The target was a bacterial response regulatory domain-containing protein: MKINEDVLLSIPNLLLGEHIKVSLNATGYEVEHVEPKDVPERISEKKWDFVIVDLGAQNPKSIDKFPDLPQSIKTIGLVTHRDARIIPVWKKKGFNCVFRADFFNDPGKFLFPEDG

The starting antibody Fv, numbered sequentially along each chain, was: VH: DVQLQESGPSLVKPSQTLSLTCSVTGDSITDDAWSWIRKFPGNRLEYMGYVYNSRIIFYNPSLKSRISITRDTSKNQYYLDLNSVTTEDTATYYCANGNFEYWGQGTLVTVSA VL: DIVLTQSPATLSVTPGNSVSLSCRASQSVRNRLHWYQQKSHESPRLLIKFANRLMSGIPSRFSGSGSGTDFTLSINSVETEDFGMYFCQQAYGLLPTFGGGTKLEIK

Structure prediction before any mutation:
């Protein structure tokens, strides 16, 4: 049972970001949707139950502004094949890198994984 | 450079289905949401809906019983079907990407007996 | 549906002067308000997203301000290529809606 869980969301696509936000709100999450430039500061200002960030929208030079994230949170970074060279760097920062197309095809698989 | 181009009939009779194609060049359609928007006479814009994939689709509730938006990634195209049209569906129809940064040039569709 | 009311409906200006266009939302859309220009026989062109973020390639004489329900598009020193229609659009939630537009015309 979920009660008042907090999500940091940064998907700047005008349609897809709002689609995910509305879906999460309907399941009881409190979603804060922030612009890419604000993610490094906001991610460390609060304890988040989930973090969902489109890493392809981040300036690669801003990676150093991100804190090292603990493995104890669900920290999902969305990537495309165009991001392949920087995926290891984002993984070192603590992101669980997921292909964007896979995430949008079945968001529940990544947010609520079930033991099979 | 990404380019979008609408195609389809310019004249449709009432009660028929309006079918349009948006052809996309310069990038694959698989990684974005792809929209249809229309502009009525008198400059009123209406958002119609988008397709991302079979699970993430949105339709304007005012059109929900009549609208279908689909895609074909092998042709890099997406489509609008609007059923049971009336003269009130006369408009210029635009395709656009998810950030609304790239638009087609628009195609005028007239619904007339 | 979130209703966007743009005012004035028509704004006449002499080139070189500055103008402000208003967009008011029926409920808060936070910063999810975007501005478009549409000239005759052209597609809409995204000028500003998220209330104040100027798109690449748009002249710096354009700027946006506001949040919540009241938004403004400003054009410093209007040039002849700026005449045309201006629309605001909200994308808060699932259904984007557009304002009725402001026609910017030569005085």
């Amino acid at each position: 049972m979920k009660i008042n869980e907090d999500v940091l969301l940064s998907i700047p696509n005008l349609l897809l970001g709002e689609h995910i936000k509305v879906s999460l709100n309907a399941t009881g999450y409190e979603v804060e949707h922030v612009e890419p430039k604000d993610v490094p500061e906001r991610i460390s200002e609060k304890k988040w139950d989930f973090v969902i960030v489109d890493l392809g929208a981040q300036n690669p030079k801003s990676i150093d502004k991100f804190p090292d994230l603990p493995q104890s949170i669900k920290t999902i970074g969305l990537v495309t094949h165009r991001d392949a060279r920087i995926i290891p760097v984002w993984k070192k920062k603590g992101f669980n890198c997921v292909f964007r197309a896979d995430f949008f095809n079945d968001p529940g698989k990544f947010l609520f994984p079930e033991d099979g | 450079d990404v380019q979008l181009q609408e195609s389809g009939p310019s004249l449709v009779k009432p009660s028929q289905t309006l079918s349009l194609t948006c052809s996309v060049t310069g990038d694959s359609i698989t990684d974005d949401a792809w929209s249809w928007i229309r502009k009525f006479p008198g400059n009123r814009l209406e958002y119609m809906g988008y397709v991302y994939n079979s699970r993430i689709i949105f339709y304007n509730p005012s059109l929900k019983s009549r609208i279908s938006i689909t895609r074909d990634t092998s042709k890099n195209q997406y489509y609008l079907d609007l059923n049971s049209v009336t003269t009130e569906d006369t408009a210029t129809y635009y395709c656009a990407n998810g950030n609304f940064e790239y638009w087609g040039q628009g195609t005028l569709v007239t619904v007339s007996a | 549906d979130i209703v966007l009311t743009q005012s004035p409906a028509t704004l006449s200006v002499t080139p070189g002067n500055s103008v402000s266009l208003s967009c008011r939302a029926s409920q808060s859309v936070r910063n999810r308000l975007h501005w478009y220009q549409q000239k005759s026989h052209e597609s809409p062109r995204l000028l500003i997203k998220f209330a104040n973020r100027l798109m690449s390639g748009i002249p710096s004489r354009f700027s946006g301000s506001g949040s919540g329900t009241d938004f403004t598009l400003s054009i410093n020193s209007v040039e002849t290529e700026d005449f045309g229609m201006y629309f605001c659009q909200q994308a808060y939630g699932l259904l984007p809606t557009f304002g009725g537009g402001t026609k910017l015309e030569i005085k």

All structures and binding outcomes below were estimated computationally, and none has been measured.

The first mutant combined heavy Y to G at position 50, heavy G to V at position 98 and light N to F at position 31. The modelled interface deteriorated sharply, leaving no reliable pose. Heavy Y50 had packed against target L15 and hydrogen-bonded to H19, and light N31 had hydrogen-bonded to target E35, roles the replacements could not fill. Valine may also have crowded target N13 to L15, which heavy G98 had grazed.

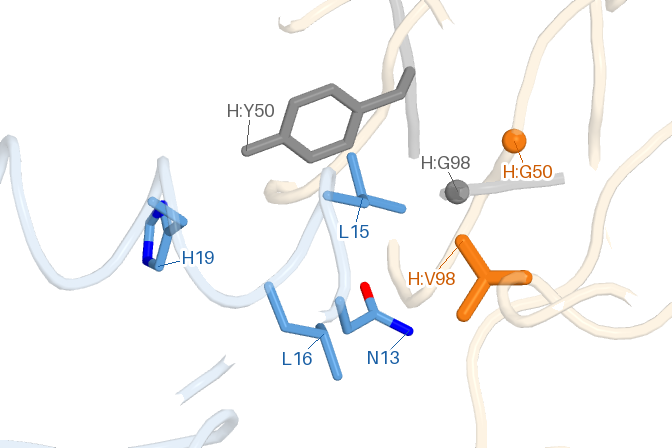
Heavy G98V and Y50G near target N13, L15, L16 and H19, with old side chains gray, new ones orange and target residues blue. Each close-up shows one of several predicted models, with close polar atoms joined by dashes; only those that persist from model to model count as bonds in the text.

Light F to H at position 50 with light L to Y at position 94 was computed to be strongly unfavorable. F50 had rested on target L14 and E35, and L94 on target H19 and V22. Both replacements were more polar and may have suited this packing poorly, but the complex was too uncertain to tell.

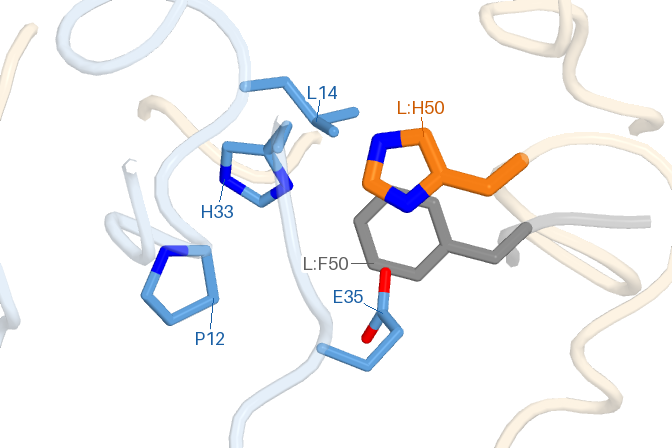
Light F50H beside target P12, L14, H33 and E35.

A mutant carrying heavy F to L at position 100 and light G to H at position 93 was predicted to bind far more weakly, with no dependable placement. In CDR-H3, F100 had covered target L14 and L15, while the backbone of G93 in CDR-L3 had hydrogen-bonded to target E18. Either lost aromatic surface or new bulk at the glycine could have been responsible.

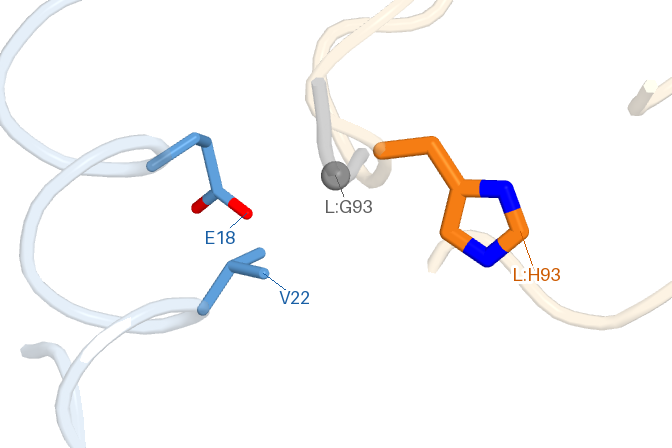
Light G93H, laid onto the parent pose, near target E18 and V22.

With heavy I to F at position 56 and light P to I at position 96, the modelled interface improved. In CDR-H2, I56 had packed against target H19 and F104; phenylalanine kept both and also reached L16, I20 and P107. Heavy Y50 gained contact with target L16, while light 96 still only brushed target L15. The broader ring plausibly filled this largely hydrophobic patch better, although its effect was not isolated. Both substitutions entered the parent sequence, the best design so far.

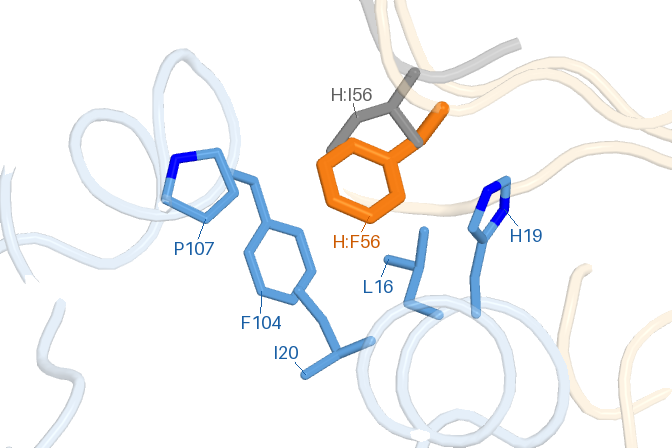
Heavy I56F among target L16, H19, I20, F104 and P107.

Heavy R to N at position 55 left predicted binding essentially unchanged. Asparagine preserved the hydrogen bond to the backbone of target N105 but gave up packing on P107, and light R32 lost its bond to the target H33 backbone. A positive charge therefore seemed dispensable at heavy 55. The parent sequence was retained.

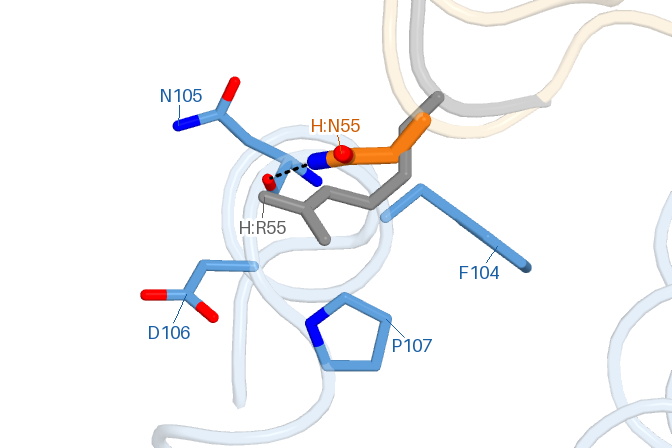
Heavy R55N beside target F104, N105, D106 and P107.

Light G to H at position 93, tested alone, was computed to be highly unfavorable and yielded no credible pose. Because G93 bonded to target E18 through its backbone, the position probably needed glycine's small size or conformational freedom. This substitution could by itself have accounted for the earlier result with heavy F100L.

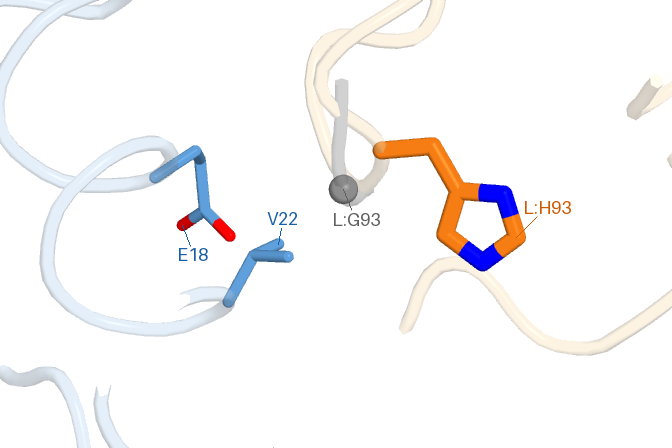
Light G93H near target E18 and V22.

The next mutant paired heavy F to I at position 56 with light L to S at position 54 and light G to N at position 93. Its modelled interface deteriorated severely and could not be resolved. Light L54 had made no stable target contact, and isoleucine at heavy 56 had supported a complex in the starting design. Suspicion thus fell mainly on losing the glycine at target E18.

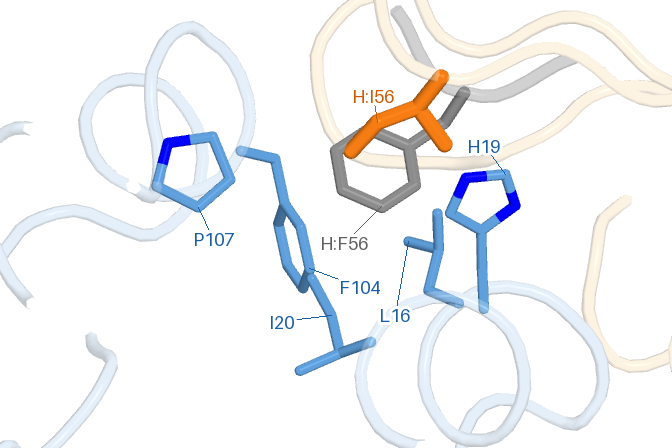
Heavy F56I among target L16, H19, I20, F104 and P107.

Heavy F to S at position 56, heavy F to M at position 100 and light R to K at position 53 together gave much weaker predicted binding and an uncertain pose. Serine was probably too small and polar for the patch around target F104, and methionine removed the ring from target L14 and L15. Lysine kept the charge with which R53 had formed a salt bridge to target E35.

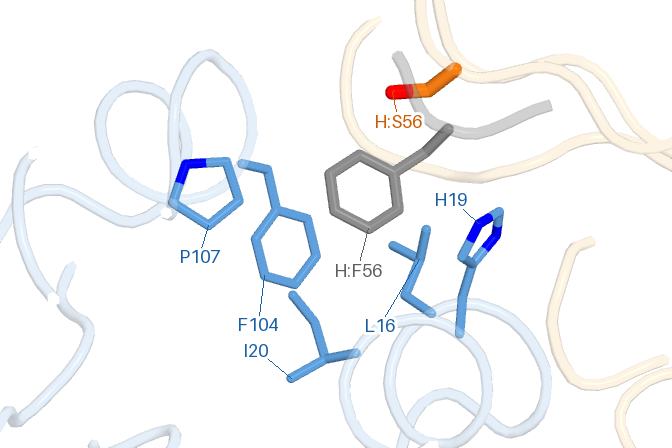
Heavy F56S, laid onto the parent pose, with target L16, H19, I20, F104 and P107.

Three light substitutions, R to Q at position 32, A to T at position 91 and L to N at position 95, were computed to be favorable. In CDR-L1, R32 had formed a salt bridge with target E18 and both bonded to and packed against target H33. Q32 instead hydrogen-bonded to target E18 and K21. Position 91 still grazed E18, position 95 made no lasting contact, and light L94 lost its packing on target V22. A neutral amide, able to donate and accept hydrogen bonds, may have suited the oppositely charged pair, but credit could not be assigned to it alone. All three were carried forward.

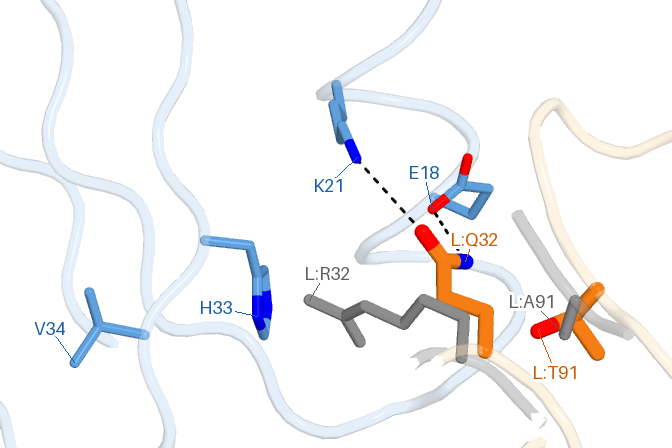
Light R32Q and A91T near target E18, K21, H33 and V34.

When heavy D to Q at position 31 accompanied heavy Y to E at position 50, the modelled interface deteriorated drastically, with no trustworthy pose. D31 had made a backbone hydrogen bond to target R100, and Y50 had packed on target L15, L16 and H19 while bonding to H19. Placing a carboxylate against those leucines was likely costly.

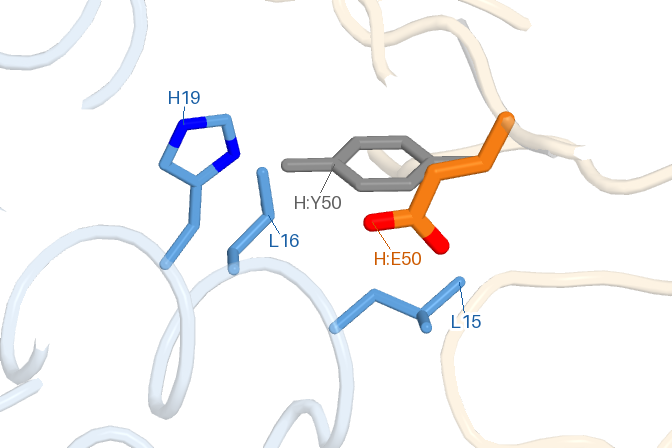
Heavy Y50E, laid onto the parent pose, near target L15, L16 and H19.

Heavy A to L at position 33, heavy G to Q at position 98 and light H to L at position 34 produced a mutant predicted to bind much more weakly. Heavy A33 had sat against target L15 and L16, heavy G98 beside N13 to L15, and light H34 against L14. No reliable complex emerged, possibly because the enlarged heavy side chains left too little room for the target helix.

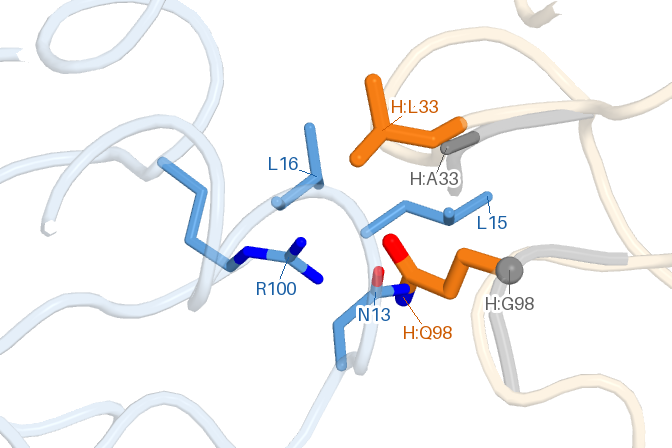
Heavy A33L and G98Q, laid onto the parent pose, near target N13, L15, L16 and R100.

The combination of heavy N to K at position 53 and light R to Y at position 53 was computed to be unfavorable. Heavy N53 had hydrogen-bonded to the target F104 backbone, whereas lysine only skimmed target A101. Tyrosine traded the light R53 salt bridge to target E35 for packing on E35 and K37. Heavy Y47 gained contact with target L15, but heavy D27 lost its salt bridge to target R82. The new packing apparently did not offset the lost polar interactions.

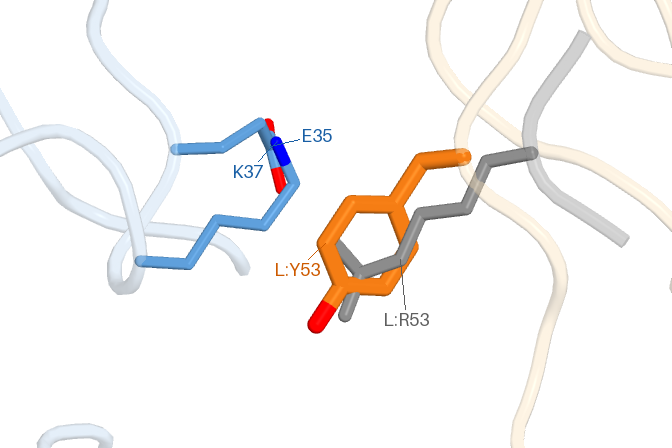
Light R53Y beside target E35 and K37.

Predicted binding fell steeply with heavy D to M at position 31, heavy G to K at position 98 and light G to S at position 93, and the pose became indeterminate. Heavy D31 had bonded to target R100, heavy G98 had bordered target L14, and light G93 had bonded to target E18. Either glycine replacement might have disturbed a close approach to the helix.

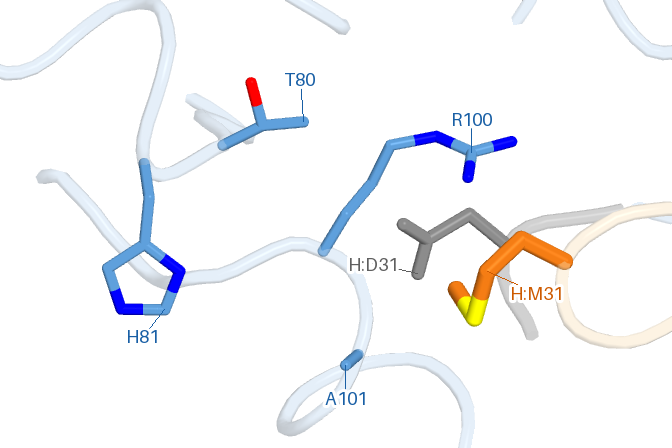
Heavy D31M near target T80, H81, R100 and A101.

For heavy A to H at position 33 with light T to N at position 91 and light Y to K at position 92, the modelled interface deteriorated greatly and no convincing arrangement remained. The two light residues had only grazed target E18, with Y92 also near K21. Heavy A33 had packed directly on target L15 and L16, making a bulky, polar histidine there a plausible cause.

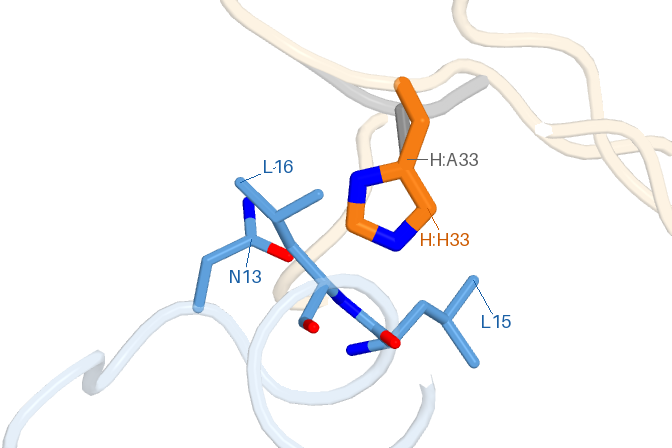
Heavy A33H beside target N13, L15 and L16.

Heavy D to N at position 31 was predicted to bind more tightly and was adopted. The backbone hydrogen bond to target R100 gave way to only marginal contact, so the contacts did not explain the gain. Asparagine removed a charge while keeping the size of aspartate; the longer glutamine and methionine had been tested only alongside other substitutions.

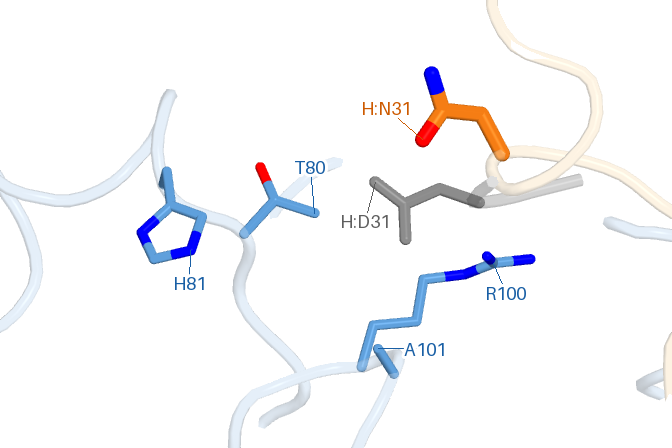
Heavy D31N near target T80, H81, R100 and A101.

The best design overall carried heavy D31N and I56F with light R32Q, A91T, L95N and P96I. It had a confidently modelled interface and was predicted to bind far more tightly than the starting Fv.

Its sequence was: VH: DVQLQESGPSLVKPSQTLSLTCSVTGDSITNDAWSWIRKFPGNRLEYMGYVYNSRFIFYNPSLKSRISITRDTSKNQYYLDLNSVTTEDTATYYCANGNFEYWGQGTLVTVSA VL: DIVLTQSPATLSVTPGNSVSLSCRASQSVRNQLHWYQQKSHESPRLLIKFANRLMSGIPSRFSGSGSGTDFTLSINSVETEDFGMYFCQQTYGLNITFGGGTKLEIK

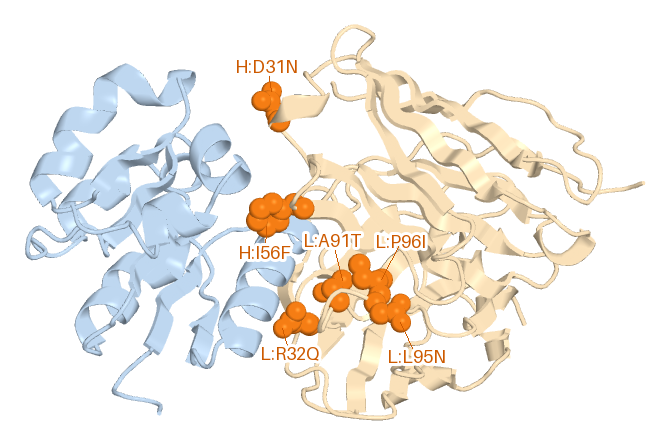
The whole final complex, with the target pale blue, the binder pale orange and side chains differing from the start as orange spheres.

Overall, the predictions favored aromatic coverage of the target's hydrophobic helical surface: heavy F100 and light F50 on L14, heavy Y50 on L15 and H19, and heavy Y52 and F56 on L16 and F104. They also favored small residues close to the helix, namely heavy A33, heavy G98 and especially light G93 at target E18. Around this core, the preferred design placed a neutral amide at light 32 between target E18 and K21, arginine at light 53 against target E35, and hydrogen-bonding side chains at heavy 53 and 55 against the target F104 and N105 backbone. Asparagine was preferred to aspartate at heavy 31. The changes to avoid were enlarging the small residues or replacing the aromatic ones with small or charged side chains, although most of that evidence came from combined substitutions.